The target was an MGMT family protein from Micrococcales.

Target sequence: MVDDLRLERILRAVEGIPEGQVATYGTIGKIVGESPRVVGNVMARWGSNVPWWRVVNARGEIPGHHHRVREHWEREGLLGPAHETGQETPSDGTLRVRLSNVAADVVILTANFERAVEDLPSDAASDSYS

Starting antibody Fv, with heavy and light chains each numbered sequentially: VH: QVQLQESGPGLVKPSETLSLTCTVSGFSVSTRNLHWVRQAPGKGLEWLGVIFFSGTTNYNTPFTSRLTISVDTSKNQFSLKLSSVTAADTAVYYCARLSIGVFDHWGQGTLVTVSS VL: EIVLTQSPDFQSVTPKEKVTITCRASQSVGFALHWYQQKPDQSPKLLIKHASTLLSGIPSRFSGSGSGTDFTLTINSLEAEDAATYYCQQQFDLPFTFGQGTKLEIK

The two are predicted to dock like this:
Amino acid sequence: MVDDLRLERILRAVEGIPEGQVATYGTIGKIVGESPRVVGNVMARWGSNVPWWRVVNARGEIPGHHHRVREHWEREGLLGPAHETGQETPSDGTLRVRLSNVAADVVILTANFERAVEDLPSDAASDSYS
Amino acid sequence: QVQLQESGPGLVKPSETLSLTCTVSGFSVSTRNLHWVRQAPGKGLEWLGVIFFSGTTNYNTPFTSRLTISVDTSKNQFSLKLSSVTAADTAVYYCARLSIGVFDHWGQGTLVTVSS
Amino acid sequence: EIVLTQSPDFQSVTPKEKVTITCRASQSVGFALHWYQQKPDQSPKLLIKHASTLLSGIPSRFSGSGSGTDFTLTINSLEAEDAATYYCQQQFDLPFTFGQGTKLEIK
Repeated sequence: MVDDLRLERILRAVEGIPEGQVATYGTIGKIVGESPRVVGNVMARWGSNVPWWRVVNARGEIPGHHHRVREHWEREGLLGPAHETGQETPSDGTLRVRLSNVAADVVILTANFERAVEDLPSDAASDSYS
Repeated sequence: QVQLQESGPGLVKPSETLSLTCTVSGFSVSTRNLHWVRQAPGKGLEWLGVIFFSGTTNYNTPFTSRLTISVDTSKNQFSLKLSSVTAADTAVYYCARLSIGVFDHWGQGTLVTVSS
Repeated sequence: EIVLTQSPDFQSVTPKEKVTITCRASQSVGFALHWYQQKPDQSPKLLIKHASTLLSGIPSRFSGSGSGTDFTLTINSLEAEDAATYYCQQQFDLPFTFGQGTKLEIK
């Protein structure tokens, strides 16, 4: 369903999230002009190509099992004090960031995205780069 | 036109640090993820690591203690440093822009020989 | 780490014959499997992305198939210019890995 150009735009928007910050699937979707569901599907299939640990749902969680989520979040300072002390640590290992603390500025994300896609075709030759 | 070009010393002594630079034109290093890949003579391709344009790095497991990838946005360059080299690090080193859905661009490669 | 094992390591082939190269992943990579061609003294060239999508400018005699753990690159009517080493590469999970390569020669 998602062609190569739409795929690349989504991935480049994610690549523009600064270290130590996150964005929601919805925020990325608004920037690129895609639904949060489309963004989620792209991340499920190609997320390894980008800093996937910086894309979270509205609750500040990453759906599914990512055994390296903790390592990335600790390295970037995304975990709050409660998590460091073990407070609110579900037995299933689900981690959560506090969006009020670490959500990236949409203006900055949009500027990063626009710069990152300057070399992509402006015409929607949708199925291939021919 | 997109171009990537590796440069650096072709000969490095054992136990020293291998240092390479990739000079990029046709796009800004601040907008793309950039990779290093190597190929020992007569052998296959080995992915070394990536620097995301946000500044985050990810290194192949055998190299996590020895490898540093960094970027210099003012020069539109990114670099590789590999410490404590041995003969096993002799290879052609490629810098590359690998992307899903877009043609990948590779440098021409530069041979680095580790020898006394 | 996801290990990719190609078969065969080497094959000598008569022109116009069909060539099949396989790549087996140690765990599922979905469709995140790419094929590269490398000629002597050249950088690798992407032929096929996402298991089966042929890049623009690549001859239609090349095709790819498979998903999960088992993938195939096919050259339906081999030409002399196809003598090269072929690599599969997974881009499903870091670290990205390549198969050991398949060297193809023309008889």

All structures and outcomes described here were predicted computationally, and none has been tested by experiment.

In trial 1, when alanine was introduced in place of heavy Ile100, predicted binding became tighter. The isoleucine, in CDR-H3, had rested against target Leu7, Leu11, Trp46 and Asn49. Alanine instead met target Asp4 and Leu7 and hydrogen-bonded through its backbone to Glu8. Heavy Leu98 reached target Asn49 and light Phe92 reached target Arg45, while heavy Val102 left target Glu8. The smaller side chain probably let the loop settle against the helix. This variant became the parent sequence.

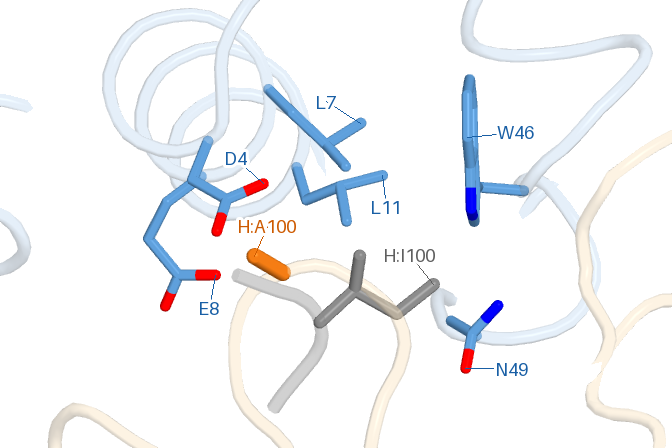
Alanine (orange) in place of heavy Ile100 (gray), with target Asp4, Leu7, Glu8, Leu11, Trp46 and Asn49 (blue). Here and below, any dashes link polar atoms that lie close in one sampled model; the discussion ignores those that don't recur across predictions.

For trial 2, alanine in place of heavy Gly101, the model indicated improved binding. Glycine had only grazed target Leu11, Trp46 and Asn49. Alanine packed against target Trp46, as light Ala32 now also did. A methyl group may help both by covering the indole ring and by restricting a flexible backbone. The mutation was carried forward.

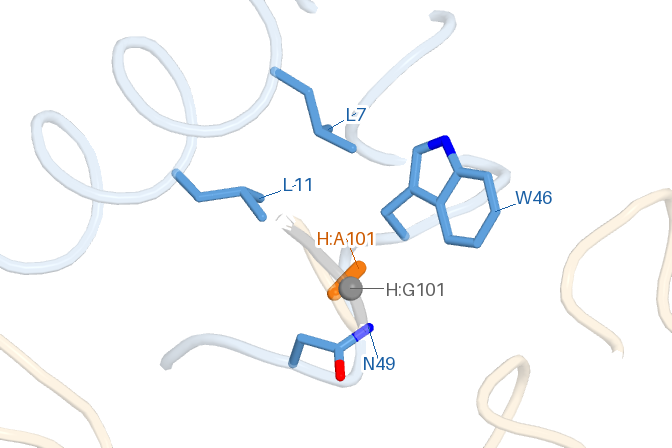
Alanine in place of heavy Gly101, with target Leu7, Leu11, Trp46 and Asn49.

Relative to the parent sequence, serine in place of heavy Thr31 (trial 3) made the predicted interaction neither stronger nor weaker. This CDR-H1 threonine had touched target Ala116 and hydrogen-bonded to Asp119, whereas serine only brushed those residues and Arg12. The lost contacts apparently contributed little, and the parent sequence was retained.

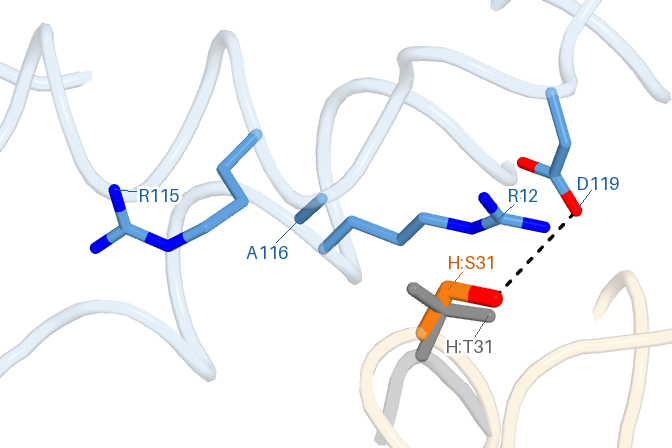
Serine in place of heavy Thr31, with target Arg12, Arg115, Ala116 and Asp119.

The trial 4 mutant carried tryptophan in place of light Phe92; computed binding was diminished. Both CDR-L3 residues lay against target Arg45 and made a backbone hydrogen bond to Ser48, but neighbouring light Gln91 lost its backbone hydrogen bond to target Asn49. The larger ring may have shifted the loop without offering anything in return. Phenylalanine was kept.

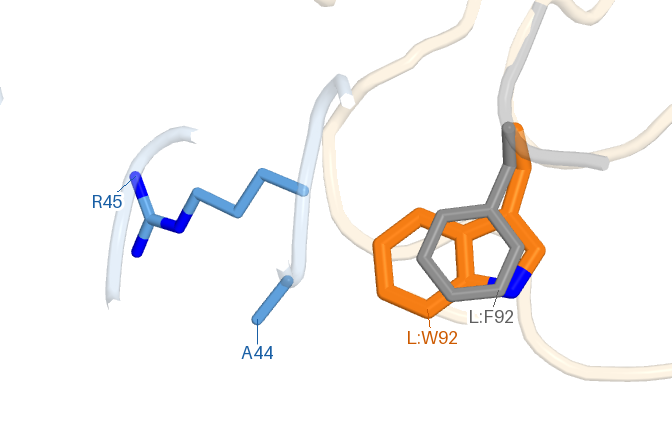
Tryptophan in place of light Phe92, with target Ala44 and Arg45.

When trial 5 introduced serine in place of heavy Asn33, asparagine in place of light Gln91 and glutamine in place of light Leu94, modelled binding tightened. Heavy Ser33 gave up hydrogen bonds to target Glu15 and the Asn49 backbone. Light Asn91 kept a hydrogen bond to target Asn49, while its backbone switched partners from Asn49 to Ser48. Light Gln94 bonded to the backbone of target Ser48, which leucine had scarcely reached, and light Asp93 lost its bond to that serine. A better polar fit around target Ser48 is plausible, although no mutation was tested alone. All three entered the parent sequence.

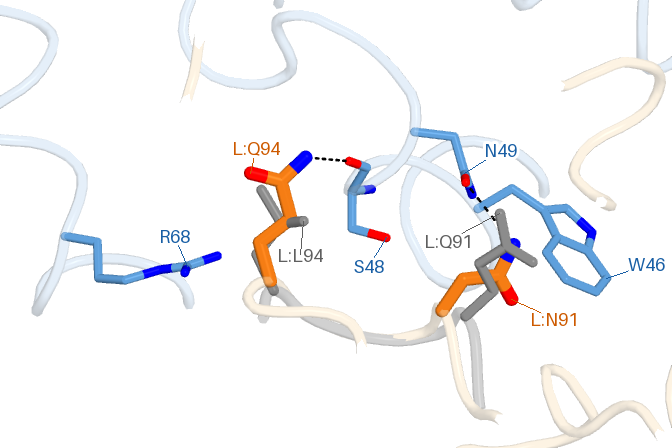
Asparagine in place of light Gln91 and glutamine in place of light Leu94, with target Trp46, Ser48, Asn49 and Arg68.

For trial 6, with histidine in place of heavy Thr31, glutamate in place of heavy Ser99 and tyrosine in place of light His50, the model indicated essentially unaltered binding. Histidine kept the contact with target Ala116 and added hydrogen bonds to Arg12, Arg115, Glu118 and Asp119. Tyrosine stayed on target Trp46 and bonded to Asp4. Glutamate formed a salt bridge with target Arg12 and a hydrogen bond to Tyr129, but sat close to the like-charged Glu8, which serine had merely skimmed. Repulsion and the cost of burying polar groups may have offset the gains. None was adopted.

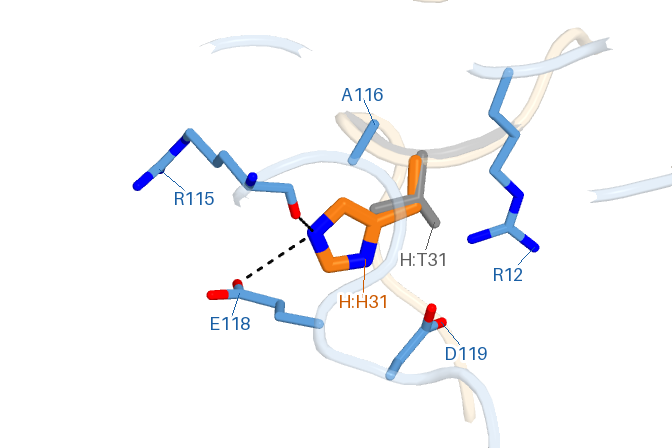
Histidine in place of heavy Thr31, with target Arg12, Arg115, Ala116, Glu118 and Asp119.

Compared with the parent sequence, threonine in place of heavy Arg32 (trial 7) left the predicted interaction about as strong. The arginine had formed a salt bridge with target Asp119 while lying against the positively charged Arg12. Threonine hardly engaged the target, so attraction and repulsion were removed together and perhaps cancelled. New contacts elsewhere, including a backbone hydrogen bond from heavy Ser33 to target Glu15, may also have compensated. Arginine remained.

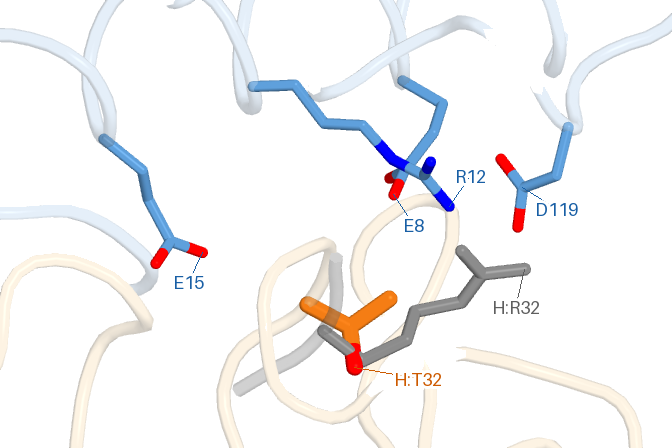
Threonine in place of heavy Arg32, with target Glu8, Arg12, Glu15 and Asp119.

The trial 8 mutant combined histidine in place of heavy Phe52, phenylalanine in place of heavy Asn58 and valine in place of heavy Ala101; predicted binding was reduced. In CDR-H2, histidine gained a hydrogen bond to target Glu15 and stayed on Val50 and Pro51, but lost Asn49. Phenylalanine made fuller contact with target His72, and valine extended beyond Trp46 to Leu7 and Asn49. A polar ring on a largely nonpolar patch or crowding in CDR-H3 could be responsible, but the effects were not separated. The set was discarded.

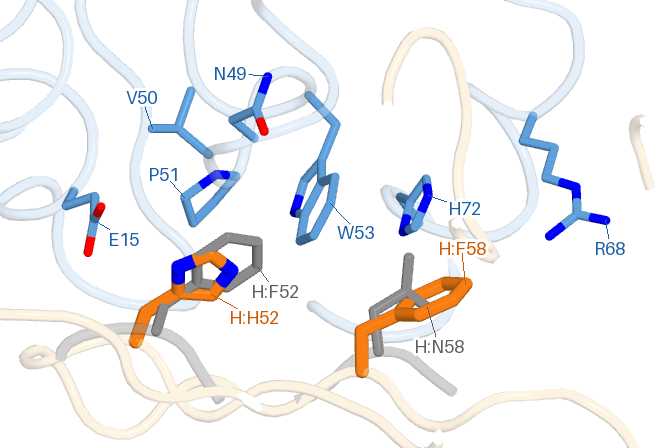
Histidine in place of heavy Phe52 and phenylalanine in place of heavy Asn58, with target Glu15, Asn49, Val50, Pro51 and His72.

When alanine was introduced in place of heavy Phe53 in trial 9, computed binding held steady. Removing the ring ended packing against target Arg12 and Ala116, but contact with Glu15, including the backbone hydrogen bond, survived. Heavy Ser54 and Thr56 gained hydrogen bonds to target Arg54 and Glu19, respectively. The ring therefore seemed dispensable, though the parent sequence was unchanged.

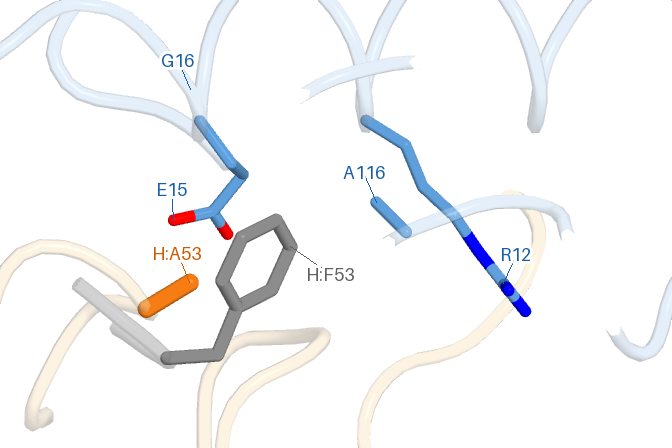
Alanine in place of heavy Phe53, with target Arg12, Glu15, Gly16 and Ala116.

For trial 10, with arginine in place of heavy Asn58, isoleucine in place of heavy Ser99 and arginine in place of light Asn91, the prediction was impaired binding. Heavy Arg58 reached target Trp53 and hydrogen-bonded to His72, but approached the positive Arg75. Isoleucine lay against the acidic target Glu8, and light Arg91 preserved the asparagine's hydrogen bonds. Light Ala32 and His34 came away from target Trp46, although light His50 gained a hydrogen bond to it, and heavy Thr56 left target Trp53. Repulsion or disturbed packing may explain the result, which cannot be assigned to one mutation. None was kept.

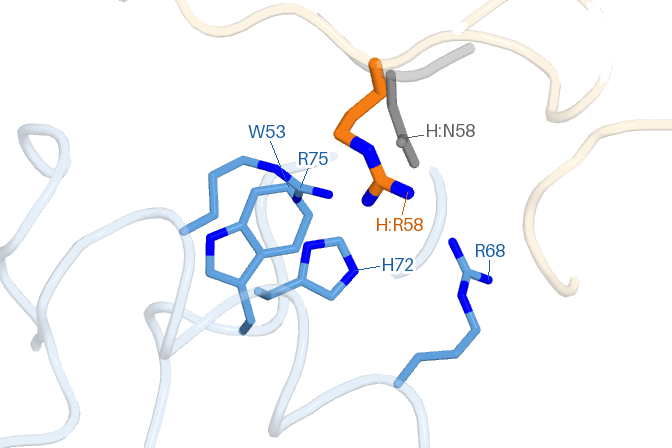
Arginine in place of heavy Asn58, with target Trp53, Arg68, His72 and Arg75.

Relative to the parent sequence, asparagine in place of heavy Thr56, glycine in place of light Lys49 and leucine in place of light Phe96 (trial 11) made the modelled interaction far weaker. Asparagine kept a hydrogen bond to target Arg54 and traded packing against Trp53 for bonds to Glu19. Glycine abolished the framework lysine's salt bridge with target Asp4, and leucine failed to replace the phenylalanine's contact with Ser48 and Asn49. Among other shifts, heavy Phe52 left target Asn49 and light His34 left target Trp46. The light-chain losses are plausible causes, but neither mutation was isolated. The parent sequence stood.

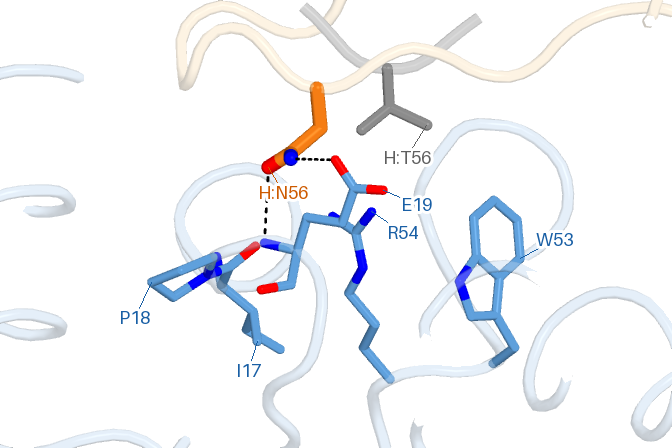
Asparagine in place of heavy Thr56, with target Glu19, Trp53 and Arg54.

The trial 12 mutant had methionine in place of light Phe92; predicted binding was preserved. Both residues engaged target Ser48 through a backbone hydrogen bond, which needs no particular side chain. Flexible methionine presumably fitted where the bulkier tryptophan had been awkward. It was not carried forward.

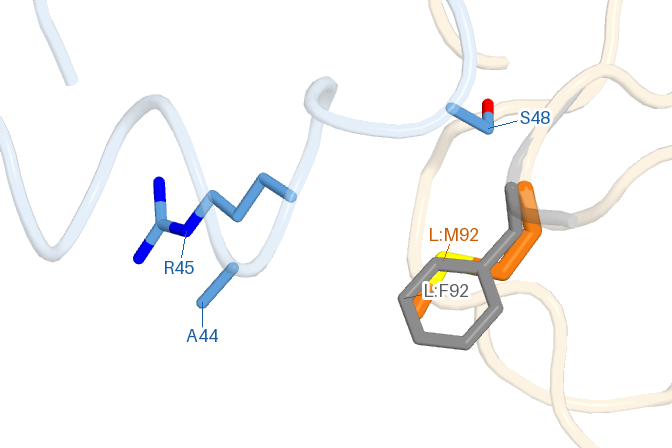
Methionine in place of light Phe92, with target Ala44, Arg45 and Ser48.

When trial 13 introduced tryptophan in place of heavy Phe52, expected binding stayed about level. Like phenylalanine, it covered target Glu15, Asn49, Val50 and Pro51, and it added contact with Trp53 and a hydrogen bond to the Asn49 backbone. The site appeared to accommodate a larger ring without rewarding it. Phenylalanine was retained.

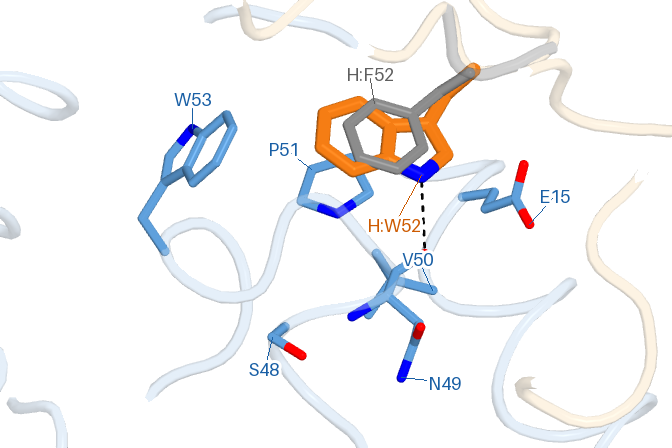
Tryptophan in place of heavy Phe52, with target Glu15, Asn49, Val50, Pro51 and Trp53.

For trial 14, tyrosine in place of heavy Phe52, the model indicated little change in binding. Tyrosine lost contact with target Asn49 but remained against Glu15, Val50 and Pro51, suggesting that the shared ring mattered more than the added hydroxyl. The parent sequence was kept.

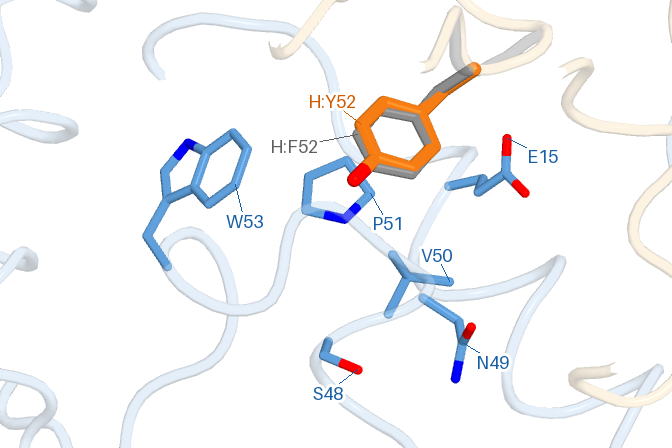
Tyrosine in place of heavy Phe52, with target Glu15, Asn49, Val50 and Pro51.

Compared with the parent sequence, isoleucine in place of heavy Phe52 (trial 15) made the predicted interaction weaker. It touched target Glu15 and Pro51 but no longer Asn49 or Val50. Heavy Phe53 lost its backbone hydrogen bond to target Glu15, and light Ala32 and His34 separated from target Trp46. A shorter, branched side chain probably could not span this patch as a flat ring did. The mutation was dropped.

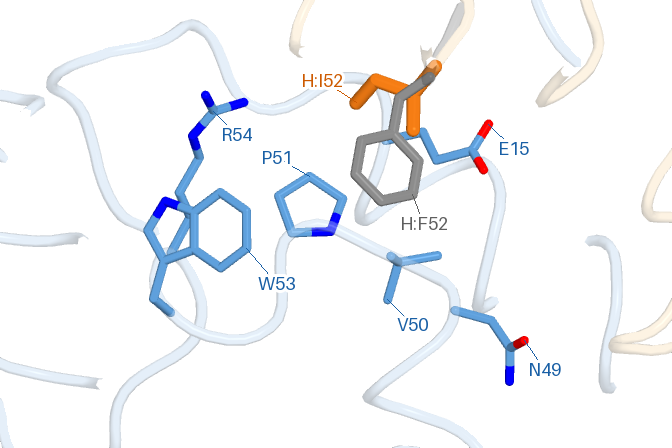
Isoleucine in place of heavy Phe52, with target Glu15, Asn49, Val50 and Pro51.

The best design overall was that of trial 5, carrying heavy Ser33, Ala100 and Ala101 with light Asn91 and Gln94. Its interface was modelled with confidence, and its predicted binding was far better than that of the starting antibody.

Final sequence: VH: QVQLQESGPGLVKPSETLSLTCTVSGFSVSTRSLHWVRQAPGKGLEWLGVIFFSGTTNYNTPFTSRLTISVDTSKNQFSLKLSSVTAADTAVYYCARLSAAVFDHWGQGTLVTVSS VL: EIVLTQSPDFQSVTPKEKVTITCRASQSVGFALHWYQQKPDQSPKLLIKHASTLLSGIPSRFSGSGSGTDFTLTINSLEAEDAATYYCQQNFDQPFTFGQGTKLEIK

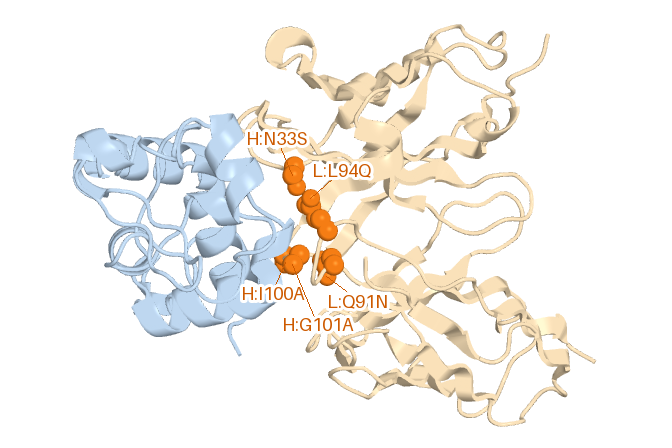
The final complex, with the target in pale blue, the antibody in pale orange and side chains that differ from the start as orange spheres.

Taken together, the predictions favored small side chains in CDR-H3: alanine at heavy 100 against the target helix bearing Asp4 and Glu8, and alanine at heavy 101 on target Trp46. At heavy 52 they favored phenylalanine, tyrosine or tryptophan over target Val50 and Pro51. Evidence from combined mutations also supported neutral amides at light 91 and 94 and phenylalanine at light 96 around target Ser48 and Asn49, with lysine at light 49 opposite target Asp4. Heavy 31, 32 and 53 tolerated smaller residues, and extra contacts alone did not ensure a gain. The predictions disfavored isoleucine at heavy 52 or 100, tryptophan at light 92 and, less certainly, large residues at heavy 58 or changes that drew the light chain away from target Trp46.